# Fitting a minibinder to the helix and strand surface of BolA

The surface of BolA that this binder covers centers on one face of a helix, where aliphatic and aromatic side chains lie beside an arginine. Next to the helix are β-strands and loops that carry histidines and another arginine. The target is the transcriptional regulator BolA from Holospora, and its partner is a helical minibinder of 71 residues.

Target sequence: MNFTTDSSVTNVVWVHQQLIQAFPGALVTVTDTRKDDQHLSVHIITALFKDVSLIQRHRQVYSALQGETGYRVHALSLCTQTPEEAS

Starting binder: PKLSKSQEARILNLAKDKPGLRNQAKKYIHSINTRNVSKGEIRDVIELLRLMFADDSKIVSKIIAVLKELL

Folding the sequences together gives this model.
């Protein structure tokens, strides 16, 4: 597990790094929706979400961000899919 | 646990002027009412709403109060 340094990278880059580490093989896209590095949108596609409920998928994503959402990133919206749901 | 029609209506009315929050609340309400969710999953929804909608904390706190009735 990589120890996260605070402001050495943008939040877009940081969120992307955490999610690709937590979900091996996932396709992760992070968008800065207001150009402020604080309101981000995440689209994550992974077979690891197969048979995982919406609530649990979202919990897994936020857990991968190590409780830094709210401190590092002001708001984060999620779209979580399996490859089958994305095709 | 399941949300009653009255609880659902209260949540959606609280979010009536915030389309993003209202849409996300609808998705969680649907998930709660169509699955056998645990009290832990209700707590997860509470925390997720706080994290997703930090700009709307006053409205979210009121929605959370309704969700806490299931705990």
């Amino acid at each position: 597990m990589n120890f996260t340094t605070d402001s050495s990278v943008t939040n877009v880059v940081w969120v992307h790094q955490q999610l690709i580490q937590a979900f091996p093989g996932a396709l992760v896209t992070v968008t800065d929706t207001r150009k402020d590095d604080q309101h981000l949108s995440v689209h994550i596609i992974t077979a690891l979400f197969k048979d995982v409920s919406l609530i649990q998928r979202h919990r897994q994503v936020y857990s991968a961000l190590q409780g830094e959402t709210g401190y590092r990133v002001h708001a984060l919206s999620l779209c979580t899919q399996t490859p089958e749901e994305a095709s | 646990p399941k949300l009653s029609k009255s609880q659902e209506a209260r949540i959606l009315n609280l979010a009536k002027d915030k389309p993003g929050l209202r849409n996300q609340a609808k998705k969680y309400i649907h998930s709660i009412n169509t699955r056998n969710v645990s009290k832990g999953e209700i707590r997860d929804v509470i925390e997720l709403l706080r994290l997703m909608f930090a700009d709307d904390s006053k409205i979210v706190s009121k929605i959370i109060a309704v969700l806490k009735e299931l705990l």

Nothing here is measured in a laboratory: the structures are predicted, and each outcome reflects how a calculation rates the predicted interface. Each variant is made from the best design so far, called the incumbent, and is compared with it. Target residues are always labeled as belonging to the target or to BolA, and all others are the binder's.

In the starting model, Y28 on binder helix 2 lies against target L54, I55 and H58 and forms a hydrogen bond with that histidine. From binder helix 3, V45 meets target I55, L48 spans target H58 and Y62, and L51 and M52 also rest on that tyrosine. D44, on the same helix, forms a salt bridge with target R59. In the binder's loops, R35 touches target S53 and A54 touches target H74, while D55 pairs with target R34 and hydrogen-bonds to target H39 and H74.

## Around target H58 and the neighboring strand

The first variant, G20→E + Q24→M + D56→Y, is predicted to bind more tightly than the starting design. On helix 2, Q24 only grazes target L54 and H58, whereas M24 settles against the histidine. Methionine has about the reach of glutamine without the polar amide, so it may cover the ring at a lower cost in lost hydration. Position 20 on helix 2 and position 56 in the loop after helix 3 make no lasting contact before or after. M24 is thus a plausible source of the gain, although the variant does not isolate it. All three changes are carried forward.

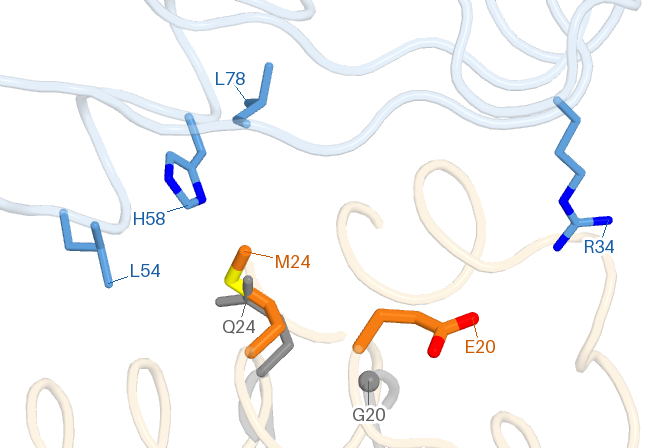
Q24→M and G20→E near target R34, L54, H58 and L78, with old side chains in gray, new ones in orange and target residues in blue. Only one of the repeated predictions is pictured each time, with dashes for its possible hydrogen bonds; some don't hold up in repeat predictions, and the text doesn't count them.

M52→N, on helix 3, ranks lower than the incumbent. In the incumbent's model, M52 now lies against target S77 and L78 on the strand. The shorter, polar asparagine instead touches target L76 and makes a backbone-to-backbone hydrogen bond with it. Elsewhere, E20 gains a salt bridge with target R34 and M24 reaches target S77 and L78, but D55 loses its own salt bridge and A54 leaves target H74. In this setting, the new contacts apparently do not repay what methionine and the loop give up. M52 stays.

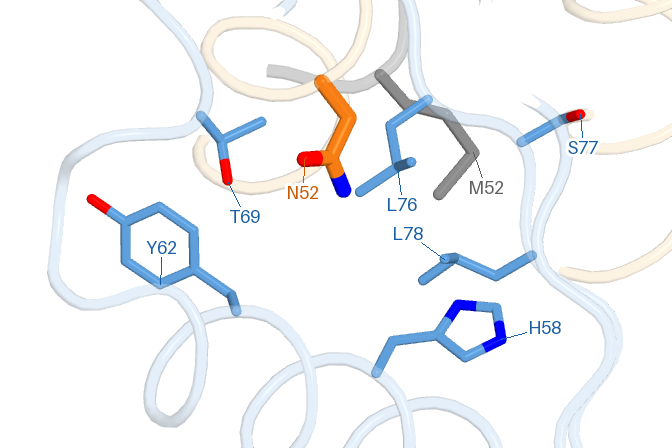
M52→N among target H58, Y62, T69, L76, S77 and L78.

The loop change D55→Y leaves the ranking about where it is. Aspartate's salt bridge with target R34 and its hydrogen bonds to target H39 and H74 give way to a tyrosine resting on target H74. E20 again picks up target R34 and M24 reaches the strand, while R35, L48 and A54 lose their contacts with target S53, Y62 and H74, respectively. The polar network around D55 therefore seems replaceable, perhaps because other residues compensate. The change is not kept.

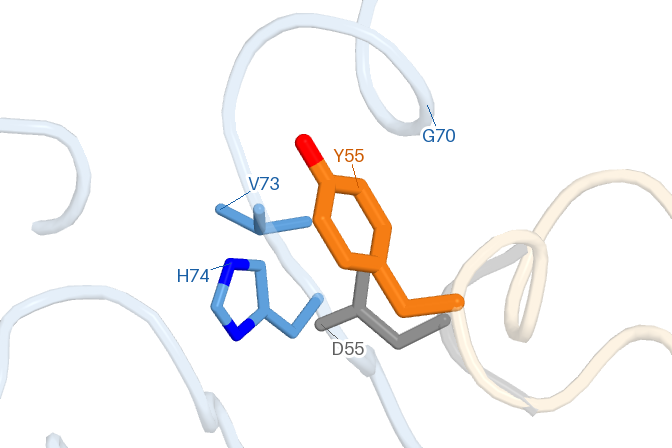
D55→Y beside target G70, V73 and H74, with the old binder superimposed on the new pose.

M24→F + Y28→D is strongly disfavored by the calculation. In the incumbent, both helix 2 residues touch target H58, and Y28 also covers target L54 and I55. The variant cannot be placed reliably on BolA, so it has no new contacts to interpret. Aspartate would remove a broad ring and put a charge beside nonpolar side chains, and rigid phenylalanine might fit poorly where methionine can bend. Either could contribute, and both are discarded.

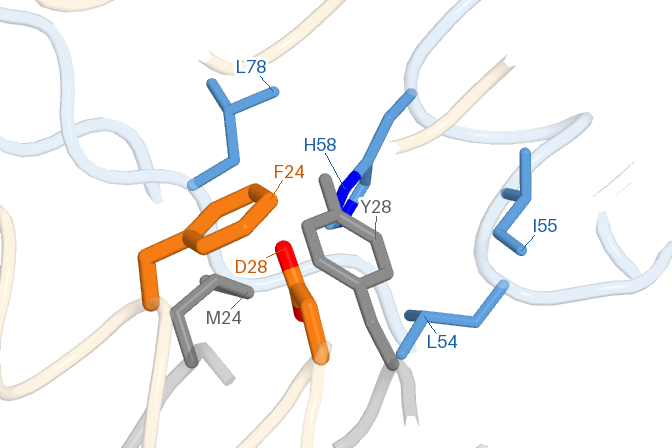
Y28→D and M24→F with target L54, I55, H58 and L78.

## Along the target helix, from I55 to Y62

R35→L + V37→W + L51→S is predicted to bind much more weakly. In the loop before helix 3, L35 loses arginine's contact with target S53, and the bulky W37 presses on target I55, which valine only skims. On helix 3, S51 still touches target Y62. The binder shifts: Y28 leaves target I55 and D55 loses its salt bridge, although E20, D44 and L48 gain contacts. Tryptophan may be pushing the binder out of a better position, but its effect cannot be separated from the others. The incumbent stands.

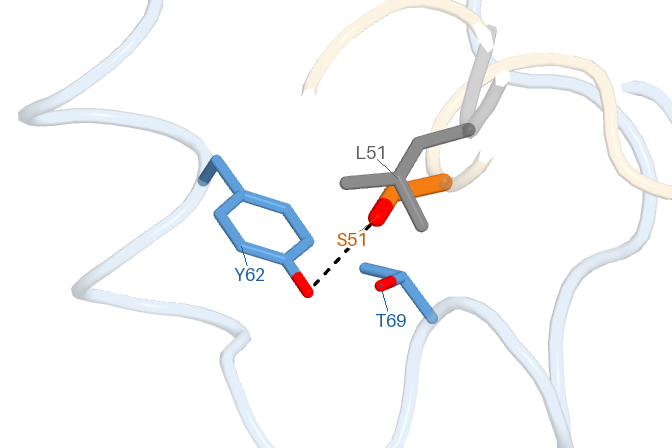
L51→S next to target Y62 and T69.

With L51→E + A54→G, predicted binding is essentially unchanged. E51 remains against target Y62 and adds a hydrogen bond to it, while G54 trades alanine's contact with target H74 for a hydrogen bond between backbones. E20 gains its bridge to target R34 and M24 reaches the strand, but Y28, R35 and L48 lose touch with target I55, S53 and Y62, respectively. New hydrogen bonds need not bring a net gain, since the groups involved must first give up bonds to water. Neither change is adopted.

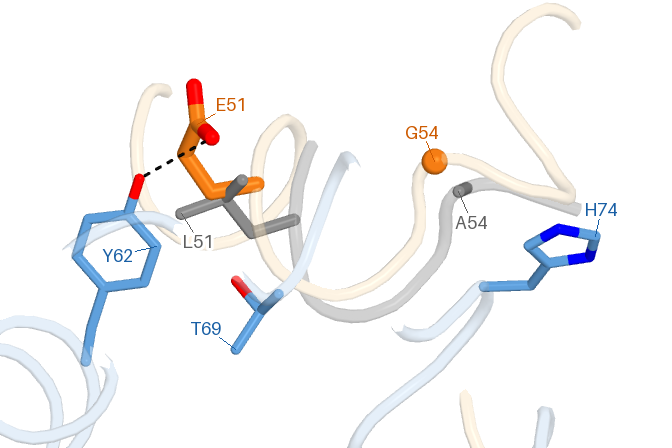
L51→E and A54→G with target Y62, T69 and H74.

Y28→R + M52→R ranks far lower. The changes remove the tyrosine that covers target L54, I55 and H58 and the methionine that meets target S77 and L78, and the prediction finds no dependable arrangement for the complex. A likely difficulty is that both sites include nonpolar surface, where an arginine's charge would be costly to bury. The pair does not reveal which site matters more, and it is set aside.

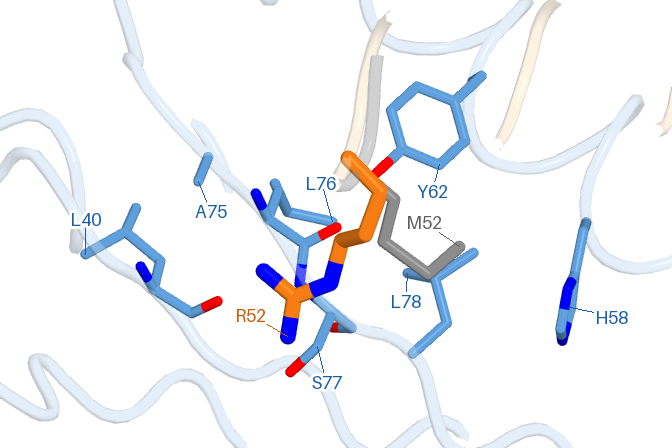
M52→R near target L40, H58, Y62 and A75 to L78, with the variant superimposed on the earlier design's pose.

R22→K makes no appreciable difference to the ranking. Neither side chain at this helix 2 position holds a contact with BolA, and both are long and positively charged. A conservative exchange outside the contact surface would be expected to do little. R22 is retained.

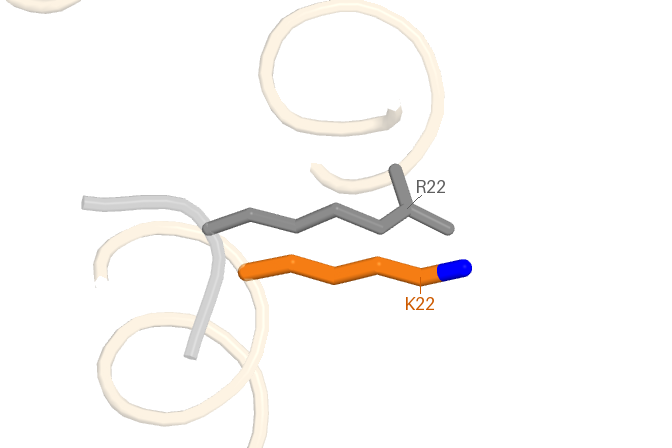
R22→K on the binder, with no target residue near enough to be drawn.

E20→K + E41→Q + A54→E + Y56→F is predicted to diminish binding greatly. On helix 3, E41 lies at the fringe of target S53, I55 and Q56, and Q41 gains a hydrogen bond to that glutamine. E54 touches target H74 as alanine does, and positions 20 and 56 have no persistent partner in either model. These contacts do not explain the loss. One possibility is that K20 is repelled by target R34, with which E20 pairs in several other variants, but the other changes could equally be responsible. None is kept.

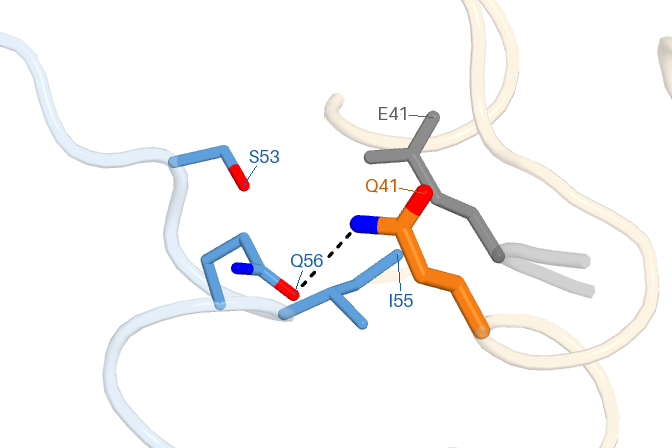
E41→Q beside target S53, I55 and Q56.

The variant Y28→L + E41→V ranks far below the incumbent and is dropped. Its placement on BolA is too uncertain to show new contacts. Leucine preserves hydrophobicity at position 28, but it has neither tyrosine's flat ring nor a side chain able to hydrogen-bond to target H58. Since E41 makes only marginal contact, losing Y28 is the more likely cause. Aspartate, arginine and leucine at position 28 all accompany large losses, though always alongside a second change.

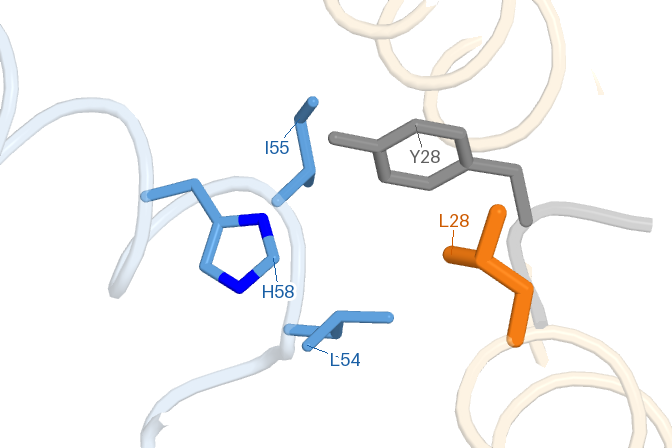
Y28→L with target L54, I55 and H58.

E20→L + L48→R is expected to bind far more weakly. Again the calculation yields no trustworthy complex. In the incumbent, E20 has no regular partner, whereas L48 sits against the rings of target H58 and Y62. Arginine there would bring a positive charge into the middle of the interface, close to target R59, which could account for the result. Removing the glutamate may also matter, and the incumbent keeps both residues.

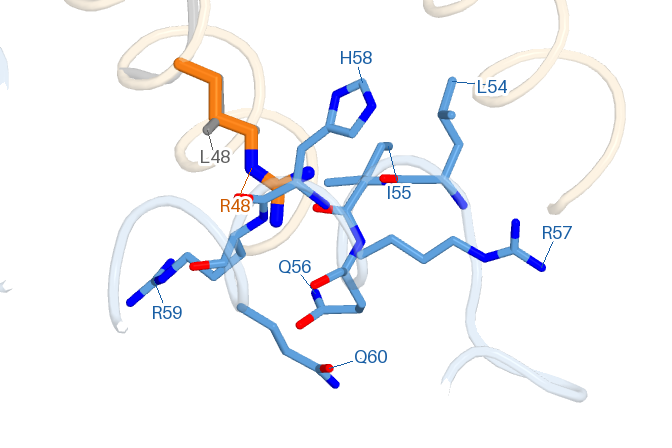
L48→R along the target helix from L54 to Q60, with the variant overlaid on the earlier design's pose.

## The loops and the rim of the interface

A54→P is predicted to boost binding. Alanine in this binder loop touches target H74, and proline keeps that contact while extending to target A75. Its ring offers more nonpolar surface and restricts the backbone, which may hold the loop in a shape that suits the target. That reading fits the earlier variants with glycine or glutamate here, neither of which ranks higher. Because this change comes alone, the gain can be assigned to it, and P54 enters the incumbent.

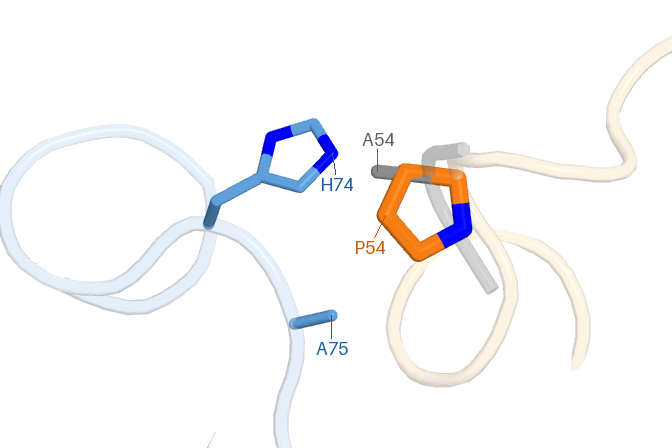
A54→P beside target H74 and A75.

R35→Q ranks about level with the new incumbent. Arginine in this loop rests against target S53, and the shorter, neutral glutamine only brushes it. That contact seems to contribute little, which also suggests that its loss is not the main problem in the earlier variant containing R35→L. R35 remains.

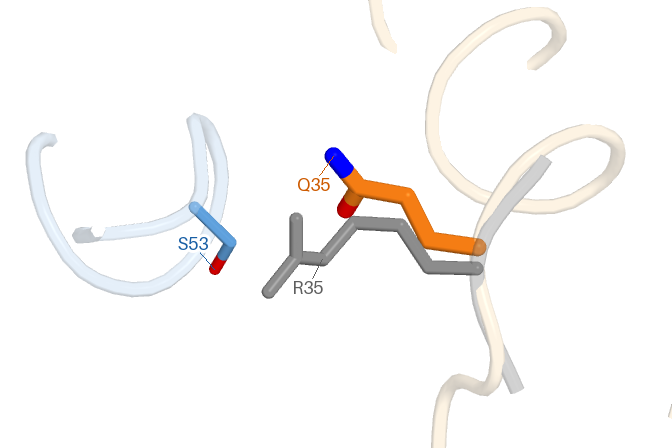
R35→Q next to target S53.

L51→G is neither favored nor disfavored by the calculation. Removing this helix 3 side chain leaves only a faint contact with target Y62. E20 gains its bridge to target R34 and M24 reaches the strand, while Y28, R35 and P54 lose target I55, S53 and A75, respectively. Together with the tolerated glutamate, this suggests that position 51 is peripheral even though it touches the target. The incumbent keeps L51.

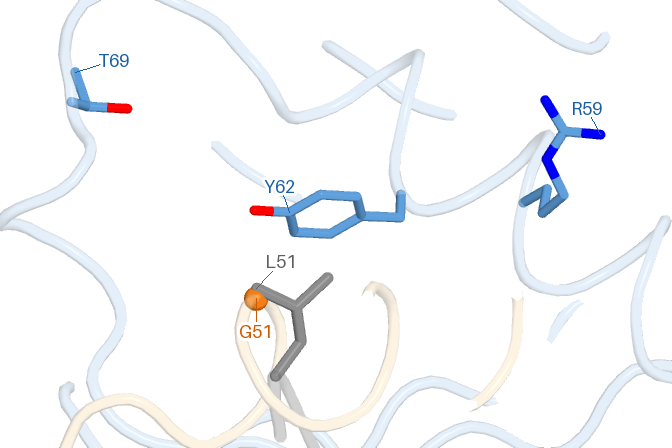
L51→G with target R59, Y62 and T69.

K27→Q + S31→N + K39→D + D55→G ranks higher. On helix 2, K27 and S31 make only glancing contact near target L54. Now Q27 hydrogen-bonds to the backbone of target L78, a job that suits a side chain amide, and N31 lies against target L54. Position 39 on helix 3 has no stable contact in either form. G55 gives up aspartate's polar network and makes a backbone-to-backbone hydrogen bond with target H74.

The binder also shifts, so that E20 hydrogen-bonds to target T33 and pairs with target R34. Against this, K18 comes close to the like charge of that arginine, and Y28, R35 and L48 lose target I55, S53 and Y62, respectively. Closer engagement of helix 2 plausibly outweighs these costs, although no single change can be credited. All four are carried forward.

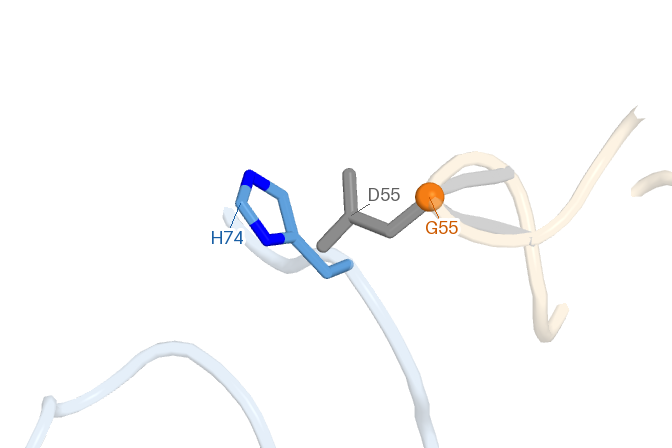
D55→G beside target H74, with the old binder overlaid on the new pose.

## Between target Y62 and the strand

E47→D + M52→N is favored by the calculation and becomes the incumbent. Neither acid at position 47 on helix 3 keeps a contact with BolA. Before the change, M52 touches target L78 and shares a backbone hydrogen bond with target L76. N52 lies instead against target Y62 and T69, whose hydroxyl groups may make a suitable setting for a small amide. E20 adds contacts with target A75 and L76, and K18 is no longer close to target R34. N23 exchanges its hydrogen bond to target S77 for a simple contact, and L48 leaves target H58.

The same M52→N ranks lower when made alone in an earlier incumbent, where asparagine meets target L76. The intervening changes may let it sit differently, or D47 may contribute indirectly. A result at one position does not necessarily transfer to a new background.

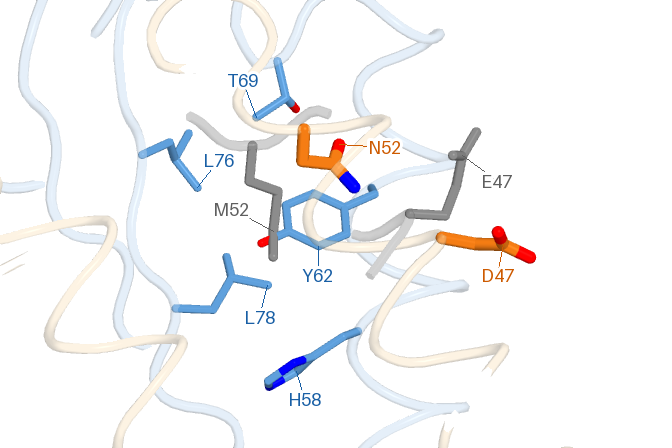
M52→N and E47→D with target H58, Y62, T69, L76 and L78.

P19→W + E20→S + N52→F + Y56→N is predicted to bind more weakly. By now E20 has a hydrogen bond to target T33, a salt bridge with target R34 and contacts with target H39, A75, L76 and S77. Serine retains only a light touch on target S77. Likewise, Y56 now covers target H74 and A75, which N56 scarcely reaches. On helix 2, W19 loses proline's faint contact with target R34.

F52 does fit against target Y62, L76 and L78 and restores the backbone hydrogen bond, and D47 gains a salt bridge with target R59, while N23 and P54 lose target S77 and Y71, respectively. The losses at positions 20 and 56 may outweigh the gains along helix 3. The variant is not retained.

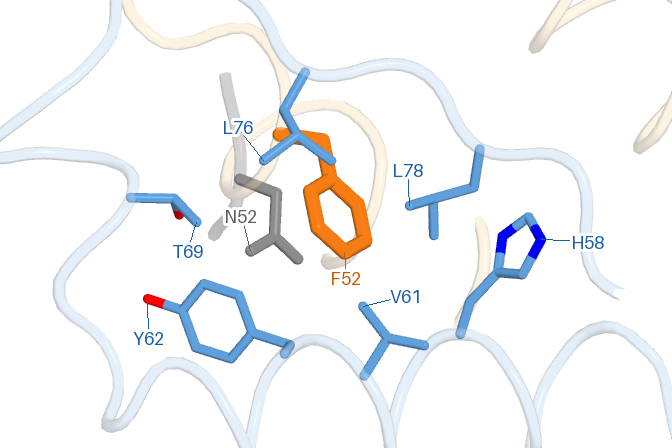
N52→F among target H58, V61, Y62, T69, L76 and L78.

M24→R + N52→M is heavily disfavored, so the incumbent holds. M24 lies against target H58, S77 and L78. Arginine keeps the histidine and leucine contacts and hydrogen-bonds to the backbone of target L76. M52 touches target Y62 and L78 and also bonds to that backbone. Although D44, D47 and L48 gain contacts on the target helix, E20 loses its hold on target T33, H39 and L76. Confining a charge between helix and strand while disturbing E20 is a reasonable explanation, but reversing the change at position 52 may share the blame.

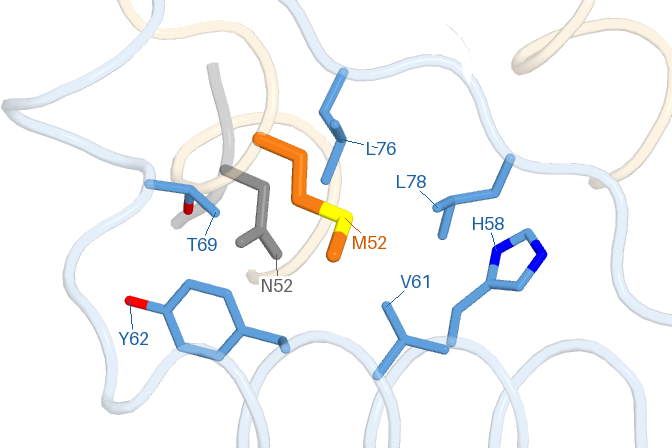
N52→M among target H58, V61, Y62, T69, L76 and L78.

## The interface as a whole

The best design overall is the incumbent produced by E47→D + M52→N. It ranks far higher than the starting binder, and its interface is predicted with confidence. In full, it carries G20→E + Q24→M + K27→Q + S31→N + K39→D + E47→D + M52→N + A54→P + D55→G + D56→Y.

Final binder: PKLSKSQEARILNLAKDKPELRNMAKQYIHNINTRNVSDGEIRDVIDLLRLNFPGYSKIVSKIIAVLKELL

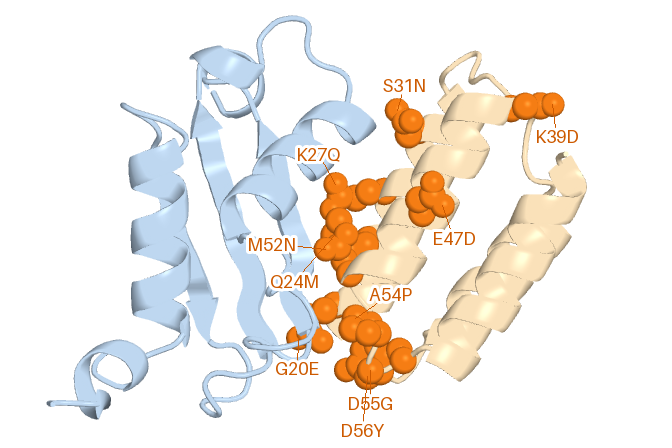
The whole final complex, with the target in pale blue, the binder in pale orange and the side chains that differ from the start as orange spheres.

The predictions favor a binder that covers the BolA helix with a largely nonpolar center. Y28 supplies an aromatic ring against target L54 and H58 and a hydrogen bond to the histidine. V45 and L48 supply aliphatic surface against target I55 and Y62, respectively, and the flexible, uncharged M24 spans from target H58 to the strand. Acidic side chains meet the flanking arginines, D44 pairing with target R59 and E20 with target R34. E20 also has the length to reach target T33 and the strands.

Around that center, the favored design places neutral amides: N23 and Q27 along the target strand, N31 at target L54 and, in this background, N52 at target Y62 and T69. The loop after helix 3 has proline at position 54, now against target G70 and Y71, and an aromatic Y56 over target H74 and A75. Only proline's benefit is shown by a single change, so the other gains support combinations of residues. Positions 22, 35, 51 and 55 each tolerate a substitution with little effect.

The predictions argue against replacing Y28, placing arginine at position 24 or 48, removing the acid at position 20 or adding bulk at position 37, although each warning comes from variants with several changes. They also give no reason to accept an extra hydrogen bond or salt bridge at the expense of the nonpolar center or the contacts around E20.